# Engineering an antibody Fv against a bacterial TusA family sulfurtransferase

The target is a bacterial sulfurtransferase of the TusA family: MSSKDQTDSVKTAPSPSVEAATLVPDVRLDAGLSGCGELTLLIFQAMKQLAPGQTLEVLAYDLAASVDIPAWCRQTRNSLLITDLATRPQRFVIQKQR

The starting Fv, with heavy (HC) and light (LC) chains each numbered sequentially: VH: EVQLVESGGGVVQPGRSLRLSCAASGFTFSSYEMHWVRQAPGRGLEWVAVIRLGGRVKHYVDSVKGRFTISRDNSKNTLYLQMNSLRAEDTAVYFCASAKILLLGALAYWGQGTLVTVSS VL: DIQMTQSPSSLSASVGDRVTITCRASQSIDGLLNWYQQKPGKAPNLLIFAASKLHSGVPSRFSGSGSGTEFTLTISSLQPEDFAAYYCLQDFDNPETFGQGTRLEIK

Structure prediction before any mutation:
């Protein structure tokens, strides 16, 4: 265990939940090379599988995902719990609100 | 190779119950959301119900809410529709269908249907 | 509920004709519209998903277009096996809703 994610922007916040970092998502979506509009439609349909509070893991190879997924989460008022841009594919965990 | 086979249809009187089954094979059943779609004789298609992955999220057309219950048993690769308080307007061929997230939720696999007739 | 209005309700055309069927949604459905073909006595088959994406194995003479509230299915050169009913289905919001269908008859 040689490194920790020190990018937590909340200086007084507790460490990111180990549970969130190791969370087993309720649904997994491998979006492959799907980008832009296709990616957000895939996420939209995958999110339908969830009850409020459940989580979706998205694996995305398209570089625009790092911009599009956070924007989608803000627009739809769903929580983006994990953004891991250092992996291939990039990994996102979204929690369904309401 | 993919198969969906409905069963349990028949002729019943109004007010009675039927339970439809849809046996699935040729795909990983637990990875697909499942739907019921019906078609009254000589009429168009009507979406009836969906059960999402995991079995917790369900939706119904208004005309069947409170009377029909969709459920699934992933260990038996089987989808169910419990139909209570049946009415004449429920007379239809009932299809089960499965949706793929990677096809943006489209109903890609269909059974051949089972006929339910509700009459005095 | 989102209402889907399909036109025409029925249509007769000759082999080789270009055929267009339209589906109008009562509110925006963001391109989440699917097209199905149903031959007499058979289950429906998926033709087009997400308004314009051709399902595997569907002949290229079928195409779909549209977004928002207005969608079209086009058969560029009608073949005898295209005699069928055609339905649009929105899967944007619950309940999912079909159009009333278009019966295509070949002269």
């Amino acid at each position: 265990m040689s490194s920790k994610d020190q990018t937590d922007s909340v200086k007084t916040a507790p460490s990111p939940s180990v549970e969130a970092a190791t969370l087993v998502p309720d649904v997994r979506l491998d979006a492959g090379l799907s980008g832009c509009g296709e990616l957000t439609l895939l996420i939209f349909q995958a999110m339908k599988q969830l009850a409020p509070g459940q989580t979706l893991e998205v694996l995305a190879y398209d570089l625009a995902a790092s911009v599009d997924i956070p924007a989608w989460c803000r627009q739809t008022r769903n929580s983006l719990l994990i953004t891991d841009l250092a992996t291939r594919p990039q990994r996102f965990v979204i929690q369904k609100q309401r | 190779e993919v198969q969906l086979v409905e069963s349990g249809g028949g002729v019943v009187q109004p007010g009675r119950s039927l339970r439809l089954s849809c046996a699935a094979s040729g795909f990983t059943f637990s990875s697909y959301e499942m739907h019921w779609v019906r078609q009254a004789p000589g009429r168009g298609l009507e979406w009836v119900a969906v059960i999402r992955l995991g079995g917790r999220v369900k939706h119904y057309v208004d005309s069947v809410k409170g009377r029909f219950t969709i459920s699934r048993d992933n260990s038996k690769n089987t989808l169910y529709l419990q139909m209570n308080s049946l009415r004449a307007e429920d007379t239809a061929v009932y299809f089960c269908a499965s949706a793929k997230i990677l096809l943006l939720g489209a109903l890609a696999y269909w059974g051949q249907g089972t006929l339910v007739t509700v009459s005095s | 509920d989102i209402q889907m209005t399909q036109s025409p309700s029925s249509l007769s055309a000759s082999v080789g004709d270009r055929v267009t069927i339209t589906c109008r949604a009562s509110q925006s459905i963001d391109g989440l519209l699917n097209w199905y073909q149903q031959k007499p006595g058979k289950a429906p088959n998926l033709l087009i998903f997400a308004a314009s994406k051709l399902h595997s194995g569907v002949p290229s003479r079928f195409s779909g277009s549209g977004s928002g509230t207005e969608f079209t299915l086009t058969i560029s050169s009608l073949q005898p096996e295209d005699f069928a009913a055609y339905y649009c289905l929105q899967d944007f919001d619950n309940p999912e809703t079909f159009g009333q269908g278009t019966r295509l008859e070949i002269k």

Every structure and every verdict on binding here comes from computation, not from experiment.

## Round 1: HC L102M

HC L102M, in CDR-H3, is predicted to be neutral, so the starting design remains the running best. The leucine only grazes target L29, D30 and L42, whereas the flexible methionine settles against L42. This closer hydrophobic contact brings no evident advantage.

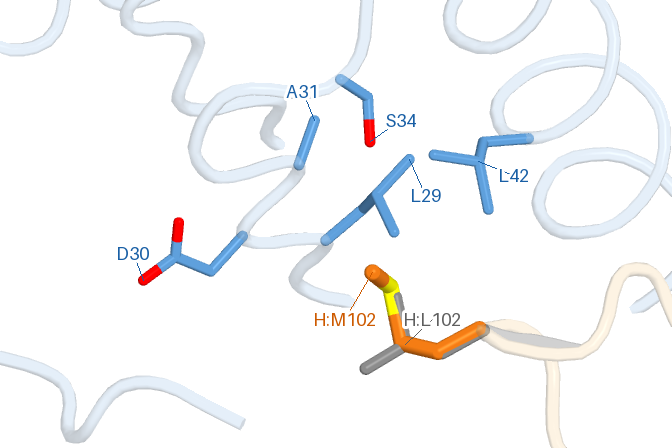
HC L102M beside target L29, D30 and L42, with the old side chain in gray, the new one in orange and target residues in blue. In every panel, a dashed line is a polar contact in that particular model; only those that persist from model to model count as bonds in the text.

## Round 2: HC R52K

HC R52K, in CDR-H2, underperforms in silico and is dropped. The arginine lies against target K48 and Q49, despite sharing a positive charge with K48. Lysine keeps these contacts without the close approach of like charges, so the loss may reflect a better fit by arginine's broad guanidinium group.

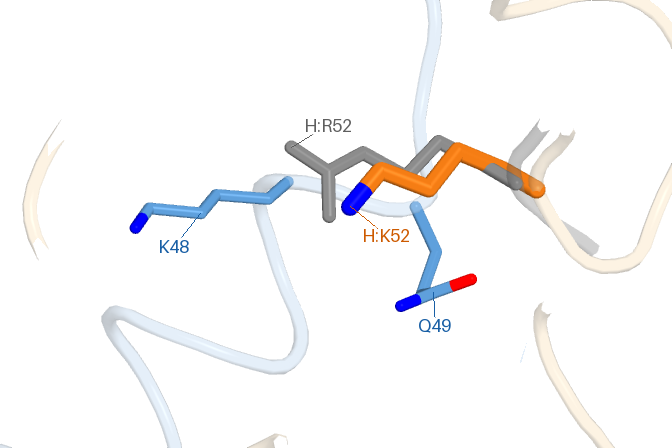
HC R52K with target K48 and Q49.

## Round 3: HC L53I

HC L53I, in CDR-H2, is predicted to be beneficial and becomes part of the running best. Both residues touch target Q49 and hydrogen-bond to it through their backbone, but isoleucine gives up the contact with target V27. Its β-branched shape may steady the loop, although the contacts alone do not explain the gain.

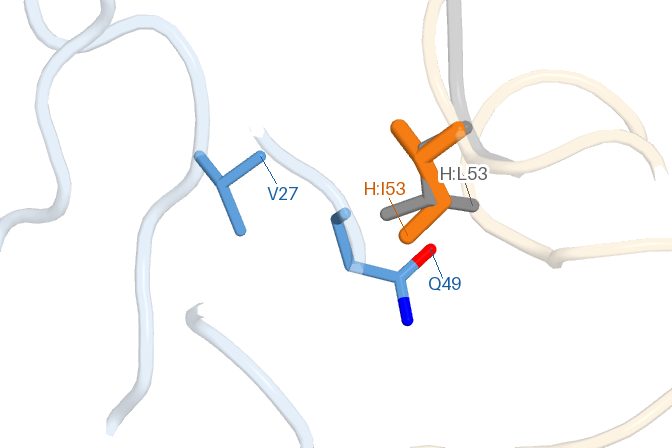
HC L53I with target V27 and Q49.

## Round 4: HC A108D

With HC A108D, the design outperforms the running best in silico, and the mutation is carried forward. Neither residue at this CDR-H3 position makes a lasting target contact. Elsewhere, HC E33 loses its packing against target Q49, and LC D91 its hydrogen bond to target Q45. The benefit is presumably indirect, perhaps through the conformation of the loop.

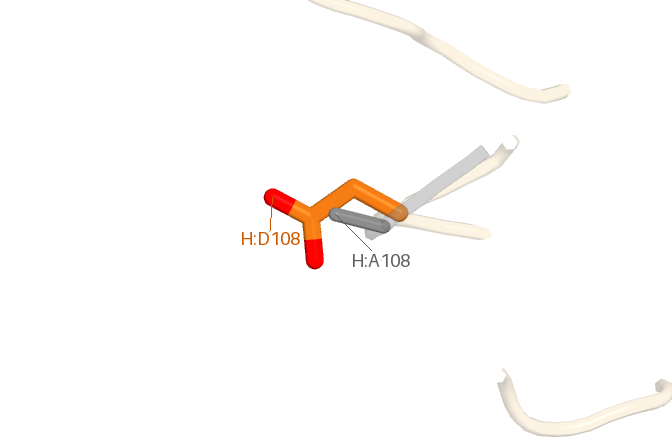
HC A108D, with no target residue near enough to be shown.

## Round 5: HC L104A

HC L104A, in CDR-H3, is predicted to be strongly deleterious, and leucine stays. Its side chain covers target L41 and L42, a hydrophobic patch on a helix. Alanine loses this contact, and HC V57 parts from target L50. New interactions with target Q45, including a hydrogen bond from the alanine backbone, apparently cannot replace the buried nonpolar surface.

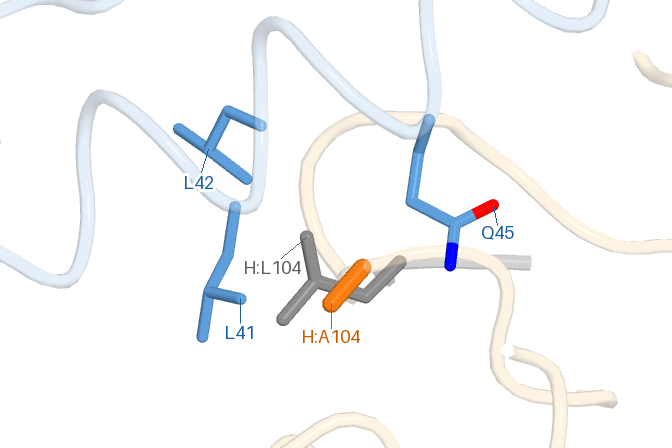
HC L104A with target L41, L42 and Q45.

## Round 6: HC V57K

HC V57K, in CDR-H2, underperforms by a wide margin in silico and is discarded. Valine rests against target loop residues L50 and A51. Lysine preserves these contacts and adds a hydrogen bond to the L50 backbone, but brings its charge near target K96. Repulsion may contribute, as may the exchange of a compact side chain for a long one.

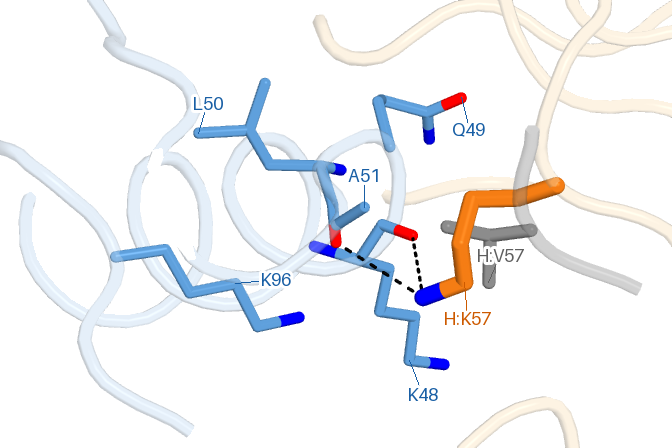
HC V57K with target L50, A51 and K96.

## Round 7: HC G105P

The prediction for HC G105P, in CDR-H3, is strongly deleterious, so glycine is retained. Glycine only brushes target Q45. After the mutation, both the proline and LC L32 press against Q45, while HC I101 loses contact with target A46. Proline restricts the backbone, and its ring may shift a loop that depends on glycine's small size or flexibility.

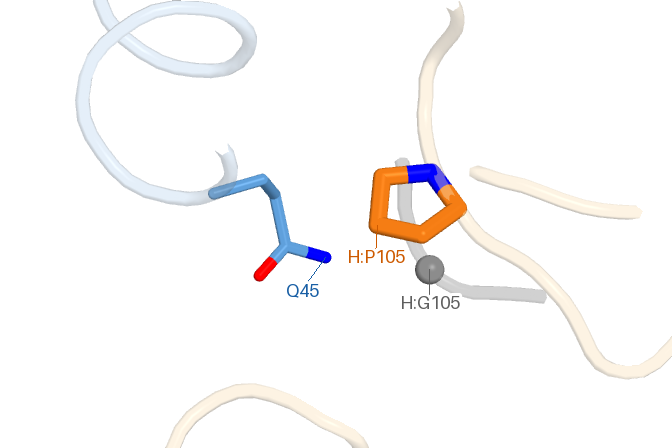
HC G105P with target Q45.

## Round 8: HC V57L

HC V57L markedly underperforms the running best in silico and is set aside. Leucine keeps valine's contacts with target L50 and A51 and also reaches Q49. Meanwhile, HC I101 trades target Q49 for L42, and LC D91 regains its hydrogen bond to target Q45. Since uncharged leucine fares poorly, as lysine does, size or shape is a likelier shared cause than charge.

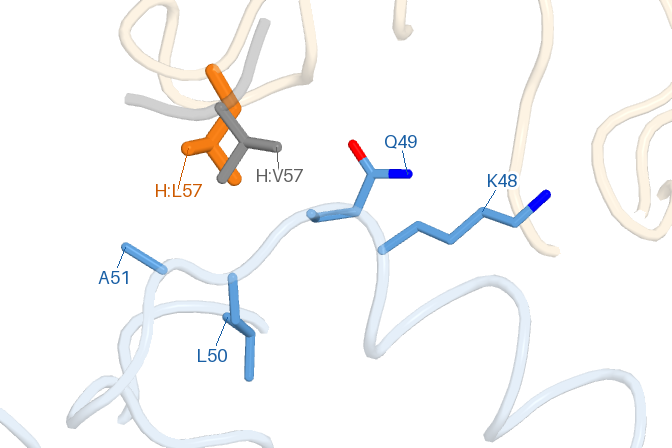
HC V57L with target Q49, L50 and A51.

## Round 9: HC I53Q

HC I53Q is predicted to be highly deleterious, leaving the running best unchanged. Isoleucine supplies packing and a backbone hydrogen bond to target Q49. The glutamine variant cannot be placed reliably on the target, so its contacts are unknown. A flexible polar side chain may support this part of CDR-H2 less well than an aliphatic one.

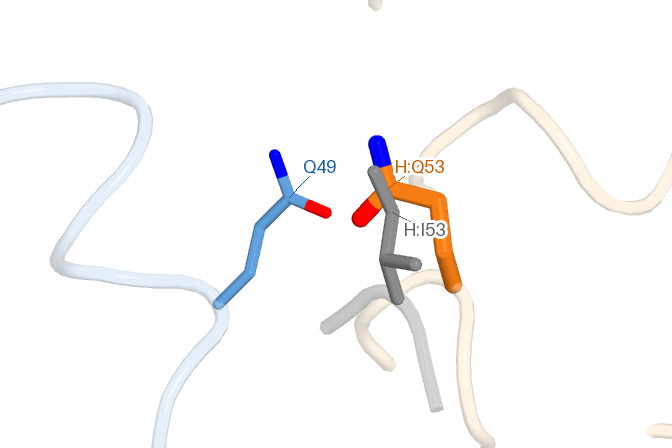
HC I53Q with target Q49.

## Round 10: HC V57W + HC I101L

Together, HC V57W + HC I101L severely underperform in silico, and neither is kept. In the running best, HC V57 meets target L50 and A51, while HC I101 in CDR-H3 lies across target Q45, A46 and Q49. The double mutant yields no trustworthy model of the complex. Crowding by tryptophan would agree with rounds 6 and 8, but this round cannot separate the mutations.

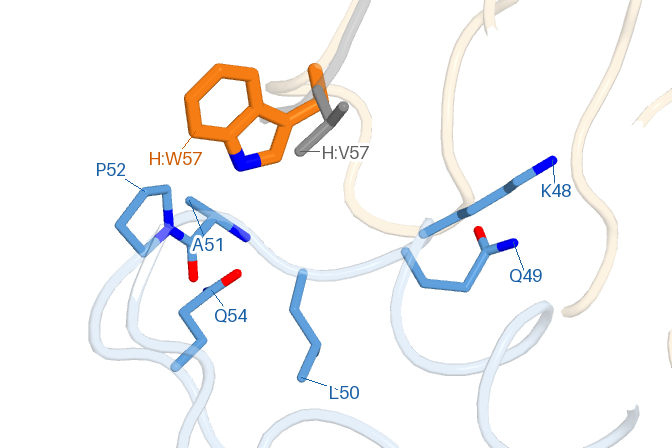
HC V57W with target K48, Q49, L50, A51, P52 and Q54.

## Round 11: HC I53S + LC F92W

The pair HC I53S + LC F92W is predicted to be deleterious and is not adopted. Serine retains the backbone hydrogen bond to target Q49 but lacks isoleucine's packing. In CDR-L3, tryptophan still meets target F44 but loses the bond that the phenylalanine backbone makes to target K48. Either loss could matter, and a restored hydrogen bond from LC D91 to target Q45 does not compensate.

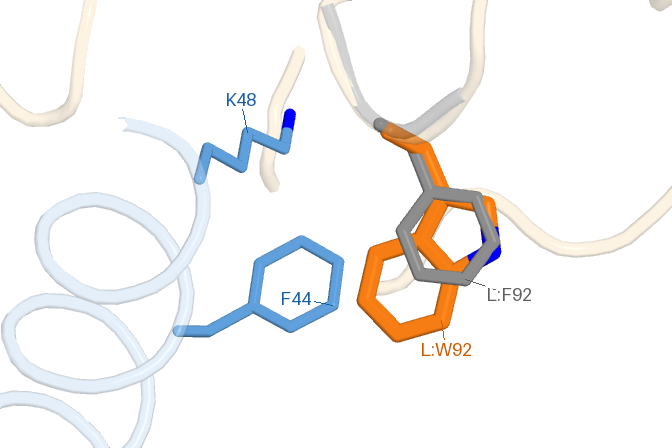
LC F92W with target F44 and K48.

## Round 12: HC E33S

HC E33S, in CDR-H1, performs about as well as the running best in silico, and glutamate stays. It hydrogen-bonds to target Q45 and Q49, whereas the shorter serine scarcely reaches Q49. LC D91 picks up a hydrogen bond to Q45, which may offset the loss. Such bonds can also be worth little overall, because polar groups must shed water to form them.

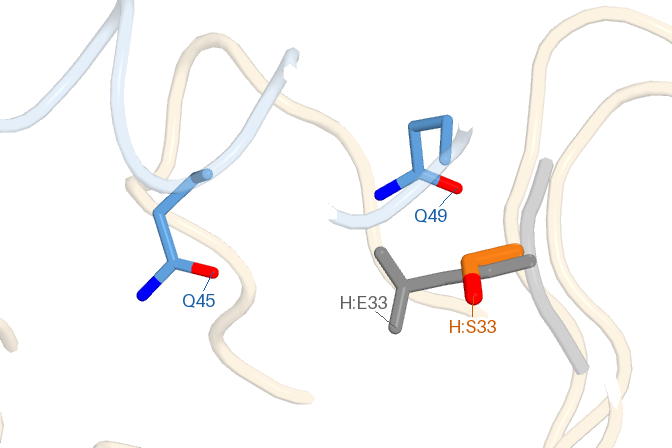
HC E33S with target Q45 and Q49.

## Round 13: LC L32Q + LC F92L

LC L32Q + LC F92L underperforms in silico, and both mutations are dropped. LC L32, in CDR-L1, sits against target L41 and F44, but polar glutamine merely skims F44. At LC 92, leucine still contacts F44 but lacks the backbone hydrogen bond to target K48. Poorer cover of the hydrophobic patch, the missing bond, or both could be responsible.

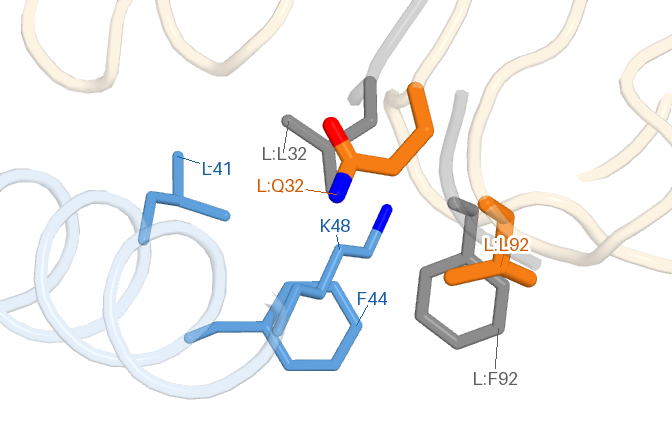
LC L32Q + LC F92L with target L41, F44 and K48.

## Round 14: HC I101L

On its own, HC I101L is predicted to be deleterious, so isoleucine remains. Leucine keeps the contacts with target A46 and Q49 but exchanges Q45 on the helix for L29 on a strand, while LC D91 regains its bond to Q45. Isoleucine's branching seems to suit the helix better. The setback is smaller than in round 10, suggesting that HC V57W adds harm there.

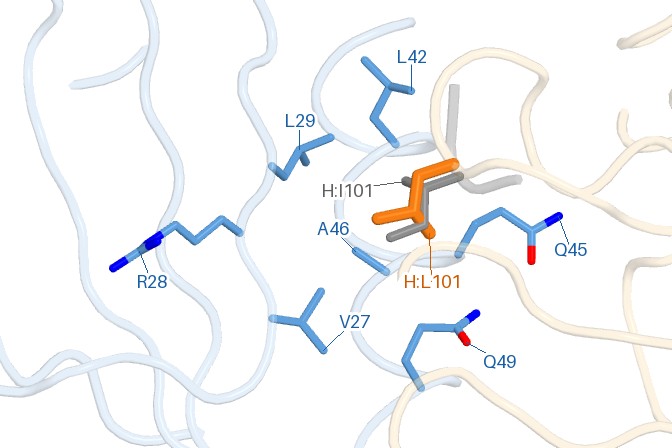
HC I101L with target L29, Q45, A46 and Q49.

## Round 15: HC R52G

HC R52G greatly underperforms in silico and is rejected. Arginine's packing against target K48 and Q49 dwindles to a faint touch on Q49. HC E33 loses its hydrogen bond to Q49, although it and HC V57 now lean on that residue, and LC L32 reaches target Q45. Taken with round 2, this suggests that arginine's shape and reach outweigh any repulsion from K48.

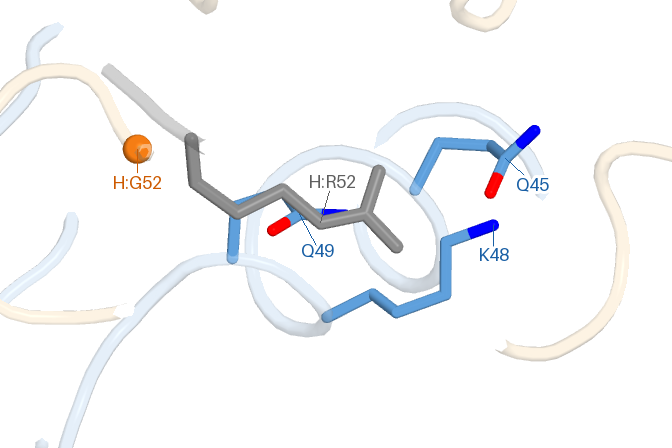
HC R52G with target Q45, K48 and Q49.

## Round 16: HC L102H + LC D91S

HC L102H + LC D91S outperforms the running best in silico, and both mutations are kept. Where leucine only grazes the target, histidine forms a hydrogen bond to the backbone of target D30. In CDR-L3, serine preserves aspartate's backbone hydrogen bond to target K48 while removing a negative charge. The new polar contact is a plausible contributor, but neither mutation is tested alone, so the credit belongs to the pair.

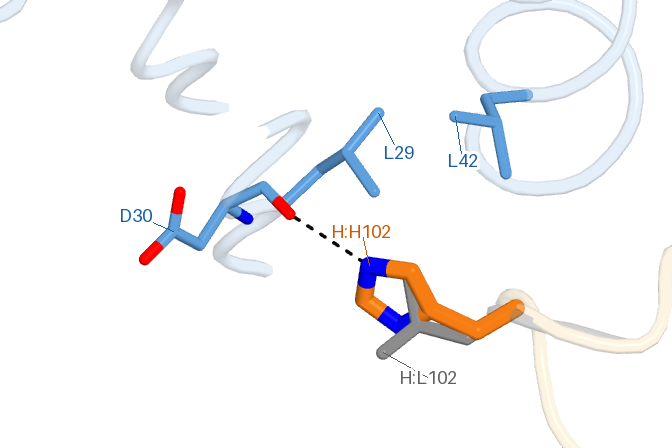
HC L102H with target L29, D30 and L42.

## The resulting design

The best design overall carries HC L53I + HC L102H + HC A108D + LC D91S: VH: EVQLVESGGGVVQPGRSLRLSCAASGFTFSSYEMHWVRQAPGRGLEWVAVIRIGGRVKHYVDSVKGRFTISRDNSKNTLYLQMNSLRAEDTAVYFCASAKIHLLGALDYWGQGTLVTVSS VL: DIQMTQSPSSLSASVGDRVTITCRASQSIDGLLNWYQQKPGKAPNLLIFAASKLHSGVPSRFSGSGSGTEFTLTISSLQPEDFAAYYCLQSFDNPETFGQGTRLEIK

It far outperforms the starting design in silico, and its interface is modelled with confidence.

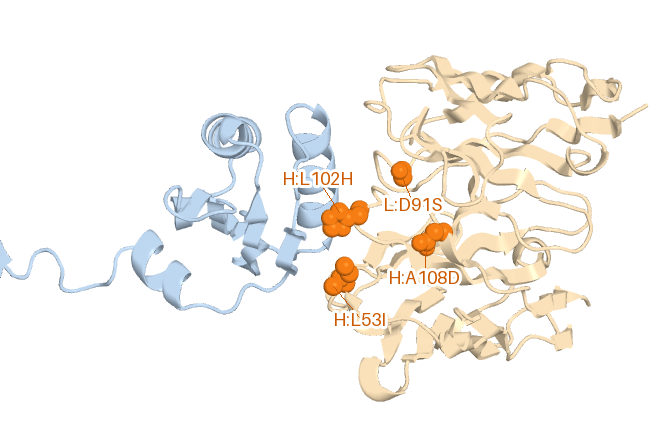
The whole final complex, with the target in pale blue, the binder in pale orange and the side chains that differ from the start as orange spheres.

## What this target wants from a binder

The predictions favor hydrophobic cover for the target's helical surface: leucine at HC 104 over target L41 and L42, and isoleucine at HC 101 across target Q45, A46 and Q49. LC L32 and LC F92 extend that cover to target F44, although they are tested only in paired mutations. In CDR-H2, the preferred residues are arginine at HC 52 against target K48 and Q49, isoleucine at HC 53 beside Q49, and compact valine at HC 57 against target L50 and A51.

Polar contacts complete the modelled interface. The backbones of LC S91 and LC F92 bond to target K48, and that of HC I53 to target Q49. Histidine at HC 102, which reaches the target D30 backbone, is favored together with serine at LC 91, and aspartate at HC 108 helps without steady target contact. The hydrogen bonds of HC E33 appear replaceable. The salt bridge from LC K53 to target E38 and the contacts of HC R56 with target A51 and Q54 remain untested.

The predictions argue against trimming HC R52 or HC L104, enlarging HC V57, and placing glutamine at HC 53 or proline at HC 105. Even conservative exchanges such as HC R52K and HC I101L are disfavored, which suggests that this surface selects for side-chain shape as well as chemical class.